Side-chain edits in a minibinder for a polyketide cyclase

The target is a polyketide cyclase from Oscillatoriaceae, or possibly one domain of it. Its site is a largely hydrophobic surface, formed by a phenylalanine-rich helical stretch and nearby strand and loop residues. All structures and binding outcomes here are computed predictions, not assay measurements.

Target sequence: MQFESTIVVNVQPENIFNIYSHVEHWSEWDPDTISAHIHGDFTPNTVIDLQPQTGGHVKIRIVEVTNNQSFITESRLVFCAIRFEHLLQPLEEQTLVTHRMIFSGLFKLFFYFILGNQLKKALPQTLSALKQFAEHGLIDCGDSKIK

Starting binder, 94 residues: SEDEDNYTPEEMDEVRKKFVSEYKEAIKELKKYKKDGGADSPEGRAAFEFFKLVLKKGRKKFFKKFKKKNKNNPKLIAKAKKNMKELAKLLAKL

Modelled complex:
């Protein structure tokens, strides 16, 4: 069971990937993130403590990083796994950004009934916010302001 | 894709049966998790309580949607209501 959204962003993949890699700044642009704390480098097996806007505190693990192309996180609970894929595809001077959330395991049906309508709204909203931050932040902010 | 609103009464009855079966399977796995000591740690206890909440909320959301889709079939709604009460009792025993 999955939910997916895609948007075109008017910057290069490197600029978006840089935003992804600054995990502790996600709350500054992502309306669905109250706080995020990374416990190491932006590399496989690193844990991120995430407080989403909805739901309780979660621990997510980076399971794959492909520089300037993708990163994938997973939260493994006792009876389910939640995989979040972030994909960047170059389109000349633009980037096609895909966010995909995949639910697996015994409880996926119940998550569908609880979260389905909310996620169908939240994924496009996060992508729209990423677009605005990436396109506006490159014009108005240096790296020091992002930190 | 869009959900279709043209399900037959027989198809909706099978949706009801599948939901009940999966719910009972999930309760069985939660019972096993507790019996095996999985809920003995703070993290395991938090997981146990979280998945109980998922079952409670998932049941309520399912029944609300099921009633809306079958509003012209009171016999099918009555079957589902009886199932939701049974499932609520099973969850409360955990």

At the start, the binder's first helix lies against target Val78, Phe79, Leu106, Phe107, Phe110 and Phe113. Its second helix shares much of that surface and also reaches target Leu77, Phe111 and Ile114. Each round makes an edit to the reference, meaning the best design so far, and is judged against it.

1. Q: Is predicted binding to the target worse or better with E4V? A: Worse. Binder Glu4 sits in a loop and has no steady contact with the target. Valine replaces its charge with a small hydrophobic group, but the variant cannot be placed reliably, so contacts do not explain the decline. The starting design remains the reference.

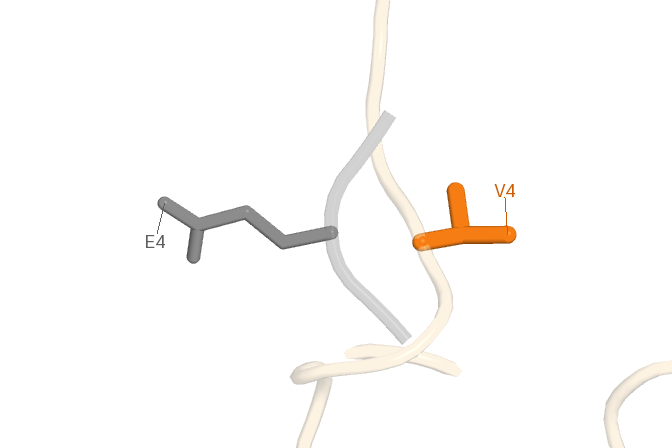
E4V laid onto the earlier pose, with the old side chain gray and the new one orange; target residues, blue in other close-ups, are too distant to be drawn. Only one of the repeated predictions is pictured each time, with dashes for its possible hydrogen bonds; some don't hold up in repeat predictions, and the text doesn't count them.

2. Q: What is the predicted effect of E29K on binding? A: Neutral. Glu29, in the binder's first helix, rests against target Phe79 and Leu106. Lysine reverses the charge but is also long and flexible, which suggests that the sign of the charge matters little here. The variant's pose is uncertain, and the edit is not kept.

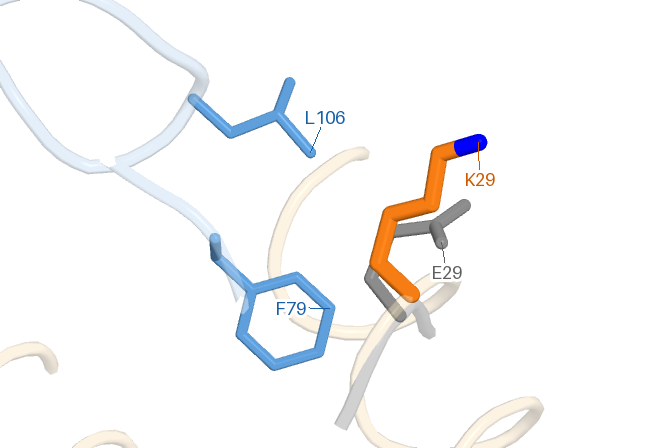
E29K with target Phe79 and Leu106.

3. Q: With L55I, would the binder be expected to hold the target more firmly? A: No, less firmly. Leu55, in the binder's second helix, meets target Phe107 and Phe110. Isoleucine is the same size but branches closer to the backbone, so it may fit these rings less well, although no dependable pose confirms this. Leu55 stays.

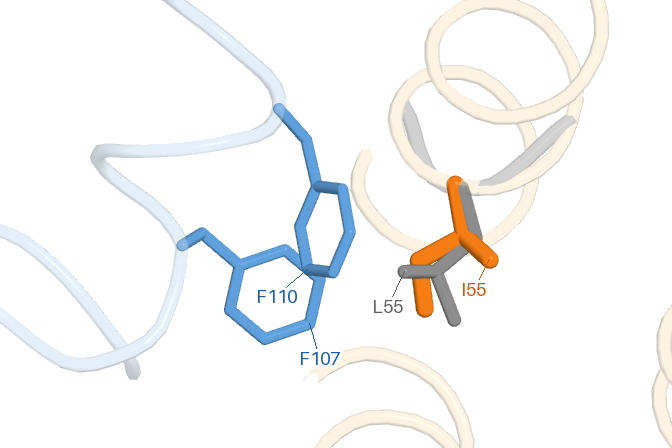
L55I laid onto the earlier pose, beside target Phe107 and Phe110.

4. Q: Claim: the L30Y variant is predicted to bind better than the reference. Agree or disagree? A: Disagree; it is predicted to bind worse. Binder Leu30, in the first helix, nestles against target Phe79 and Phe107. Tyrosine's rigid ring and polar hydroxyl may be hard to accommodate in this oily spot, though its contacts are unresolved. The edit is dropped.

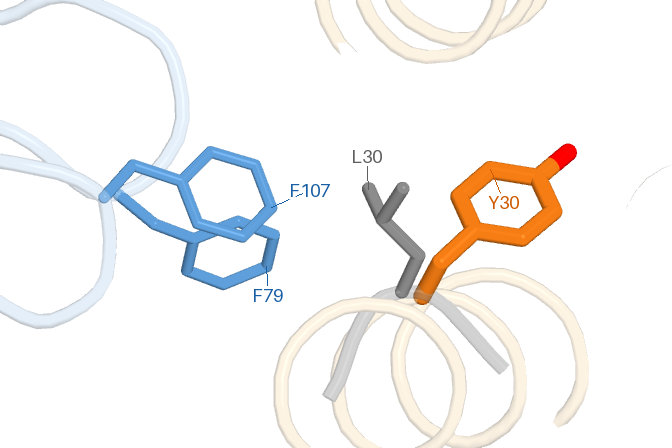
L30Y with target Phe79 and Phe107.

5. Q: Suppose K61W were present. Would the design become a poorer binder in the predictions? A: Yes, a poorer one. Binder Lys61, in the second helix, leans on target Phe113. Tryptophan could in principle stack on that ring, but no reliable complex emerges, perhaps because it is too bulky for the position. The reference is unchanged.

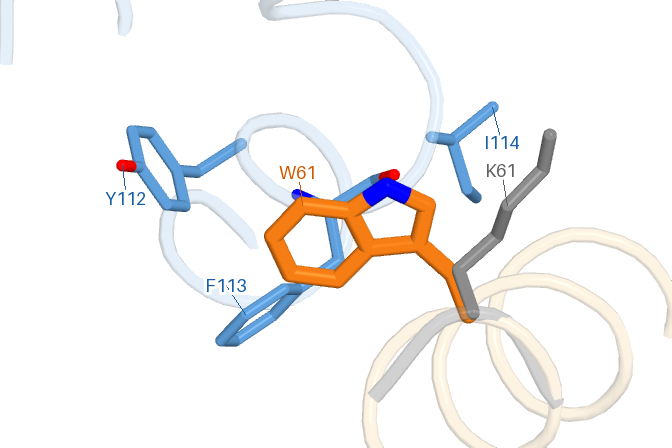
K61W laid onto the earlier pose, near target Tyr112, Phe113 and Ile114.

6. Q: Is K61Q harmful or helpful to the modelled complex? A: Helpful. Binder Gln61 touches target Phe113 just as lysine does, so the contacts alone do not explain the gain. Taken with the tryptophan result, it suggests that a slim, uncharged polar side chain suits this position. K61Q is carried forward.

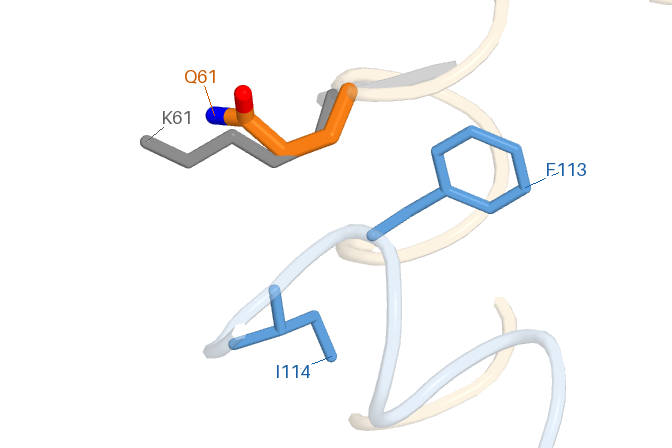
K61Q with target Phe113 and Ile114.

7. Q: Is computed binding worse or better with A26V? A: Far worse. Ala26, in the binder's first helix, is tucked among target Leu106, Phe107 and Phe110. The variant has no trustworthy pose, but a likely reason is that valine's extra methyl groups crowd a space that alanine already fills. Ala26 stays.

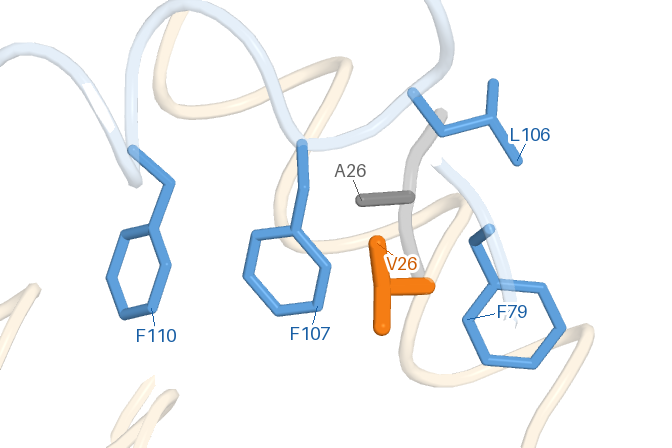
A26V with target Phe79, Leu106, Phe107 and Phe110.

8. Q: What is the effect of E29L on predicted binding? A: Strongly negative. In the current reference, binder Glu29 contacts target Leu106. Leucine seems a natural partner, yet the variant has no well-defined placement. Since lysine is tolerated in round 2, the position may favor a flexible chain with a charged tip that can face water. The edit is discarded.

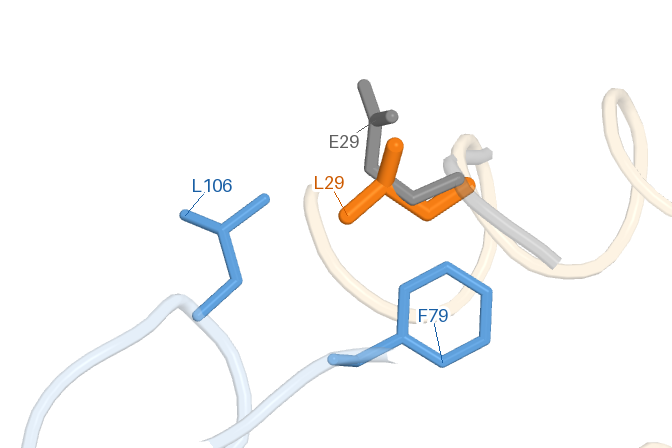
E29L with target Phe79 and Leu106.

9. Q: Given E22R, would the modelled binder grip the target more firmly? A: No, far less firmly. Binder Glu22, in the first helix, lies against target Leu109. Arginine is longer and oppositely charged, and either difference could matter; without a credible pose, the cause remains open. Glu22 is retained.

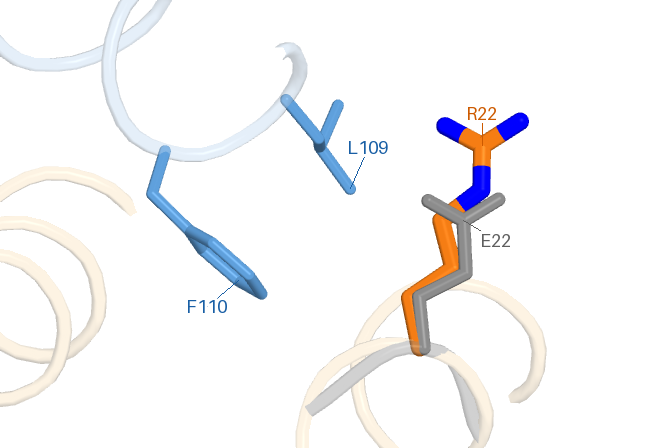
E22R laid onto the earlier pose, beside target Leu109 and Phe110.

10. Q: Claim: A47E gives better predicted binding than the reference. Agree or disagree? A: Agree, it is predicted to bind better. Ala47, in the binder's second helix, only grazes target Val78. Glutamate reaches target Leu77 and Val78 and forms a hydrogen bond to the Val78 backbone, while binder Phe51 loses its contact with Val78. The added reach and polar bond probably outweigh that loss. A47E joins K61Q in the reference.

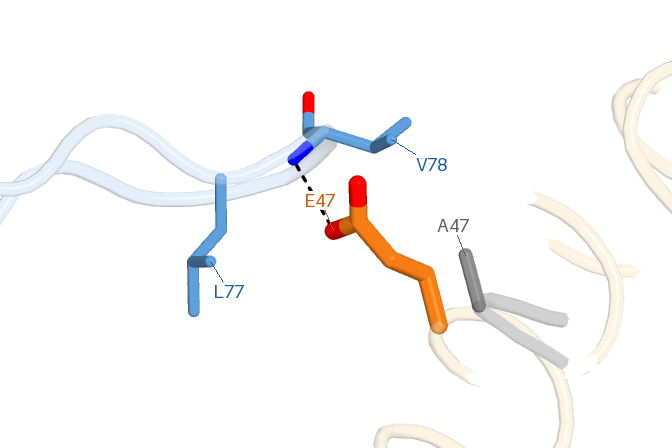
A47E with target Leu77 and Val78.

11. Q: Suppose E4V were added to this reference. Would predicted binding become poorer? A: No, far better. Where binder Glu4 has no lasting contact, Val4 settles against target Tyr112 and Phe113, and its backbone forms a hydrogen bond to Tyr112. Binder Val15 also gains contact with target Phe113. A hydrophobic side chain plausibly helps the loop lie on these rings. The same edit fares worse in round 1, so its benefit appears to depend on K61Q, A47E or both. E4V is kept.

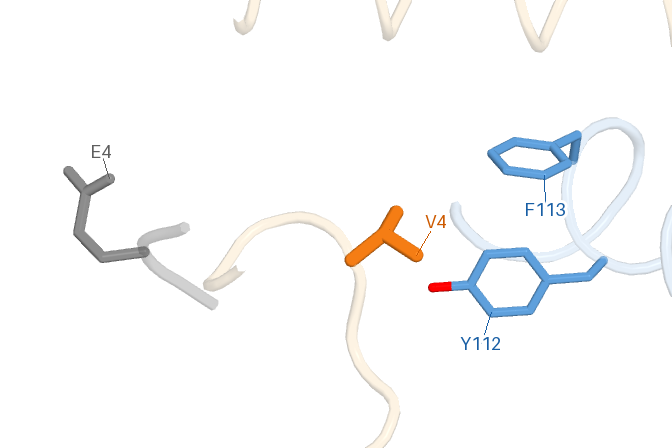
E4V with target Tyr112 and Phe113, the old binder laid onto the new pose.

12. Q: Is E22A harmful or helpful to the predicted complex? A: Harmful. Binder Glu22 presses against target Leu109, whereas alanine merely brushes Leu109 and Phe110. Alanine probably lacks the reach, and since the longer arginine also does poorly, glutamate's shape or negative charge may count too. The reference keeps Glu22.

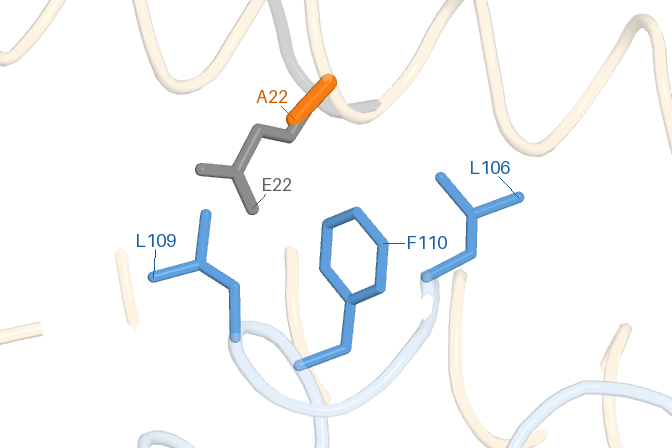
E22A with target Leu106, Leu109 and Phe110.

13. Q: Does L55W make expected binding worse or better? A: Far worse. Binder Leu55 sits against target Phe107 and Phe110, and with tryptophan there the complex cannot be modelled with confidence. The large ring system may overfill the space. Together with the isoleucine result, this suggests a need for leucine's shape as well as its hydrophobicity. The edit is dropped.

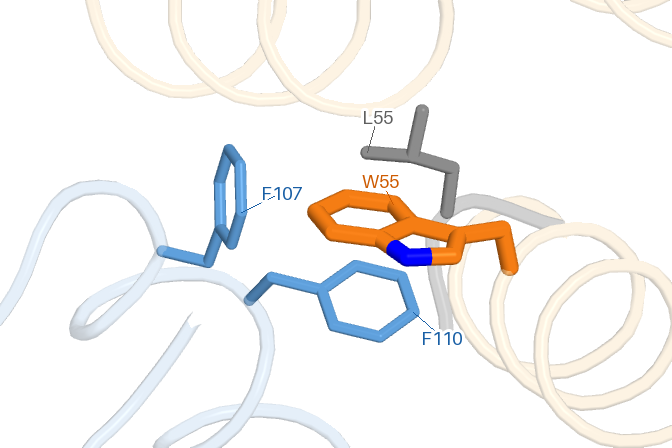
L55W with target Phe107 and Phe110.

14. Q: What is the computed effect of V54F on binding? A: Strongly negative. Val54, in the binder's second helix, fits among target Phe107, Phe111 and Ile114. Phenylalanine matches their chemistry but probably needs more room than they leave, though its placement is uncertain. Val54 stays.

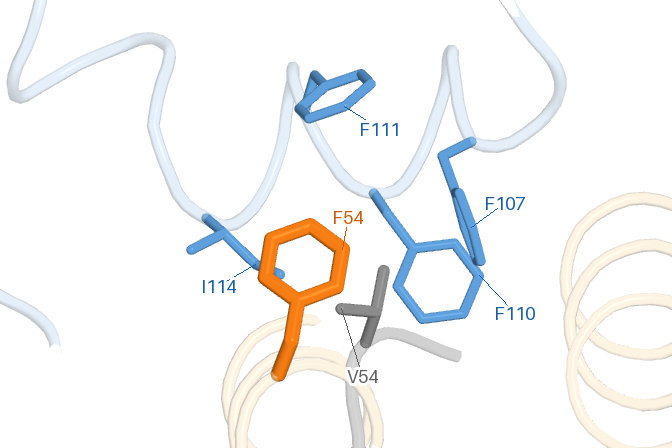
V54F with target Phe107, Phe110, Phe111 and Ile114.

15. Q: With K65N, would the binder be predicted to hold on more firmly? A: No, far less firmly. Binder Lys65, in the second helix, lies against target Phe113, which the shorter asparagine hardly reaches. Elsewhere, binder Asp3 loses its salt bridge to target Lys120, and binder Val4 loses both its packing and its backbone hydrogen bond with target Tyr112. Lysine's long chain may therefore both cover Phe113 and help keep the loop in place. The edit is not kept.

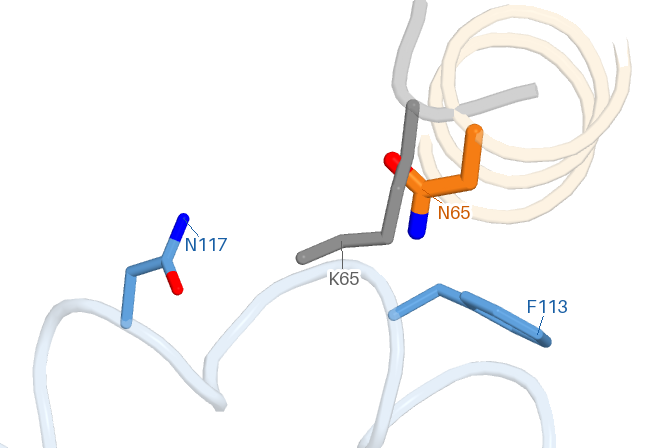
K65N with target Phe113 and Asn117.

The best design overall comes from round 11 and carries K61Q, A47E and E4V. It is predicted to bind far better than the start, and its interface is modelled with confidence.

Final sequence: SEDVDNYTPEEMDEVRKKFVSEYKEAIKELKKYKKDGGADSPEGRAEFEFFKLVLKKGRKQFFKKFKKKNKNNPKLIAKAKKNMKELAKLLAKL

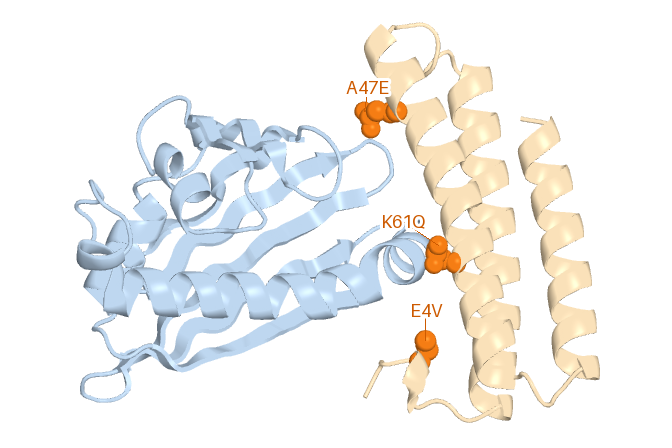
The whole final complex, with the target pale blue, the binder pale orange and the side chains that differ from the start as orange spheres.

For this target, the predictions favor a closely fitted hydrophobic core. Binder Phe19, Tyr23, Tyr33, Phe50, Phe51 and Phe62 supply aromatic contacts, though no round tests them. Among them, the preferred side chains are a tiny alanine at binder position 26, a compact valine at 54, and leucines at 30 and 55, all touching target Phe107.

Around that core, the predictions favor polar binder side chains with reach: Glu22 against target Leu109, a charged residue at 29, Glu47 bonding to the target's Val78 backbone, and Gln61 and Lys65 against target Phe113. With Gln61 and Glu47 present, they also favor valine at binder position 4, on target Tyr112 and Phe113, while binder Asp3 and Asp5 pair with target Lys120.

The predictions argue against enlarging or reshaping the binder's aliphatic core residues, placing leucine at 29 or tryptophan at 61, shortening the side chains at 22 or 65, and putting arginine at 22. Hydrophobic as this site is, a greasier side chain appears to help only where there is room for it and the rest of the binder supports it.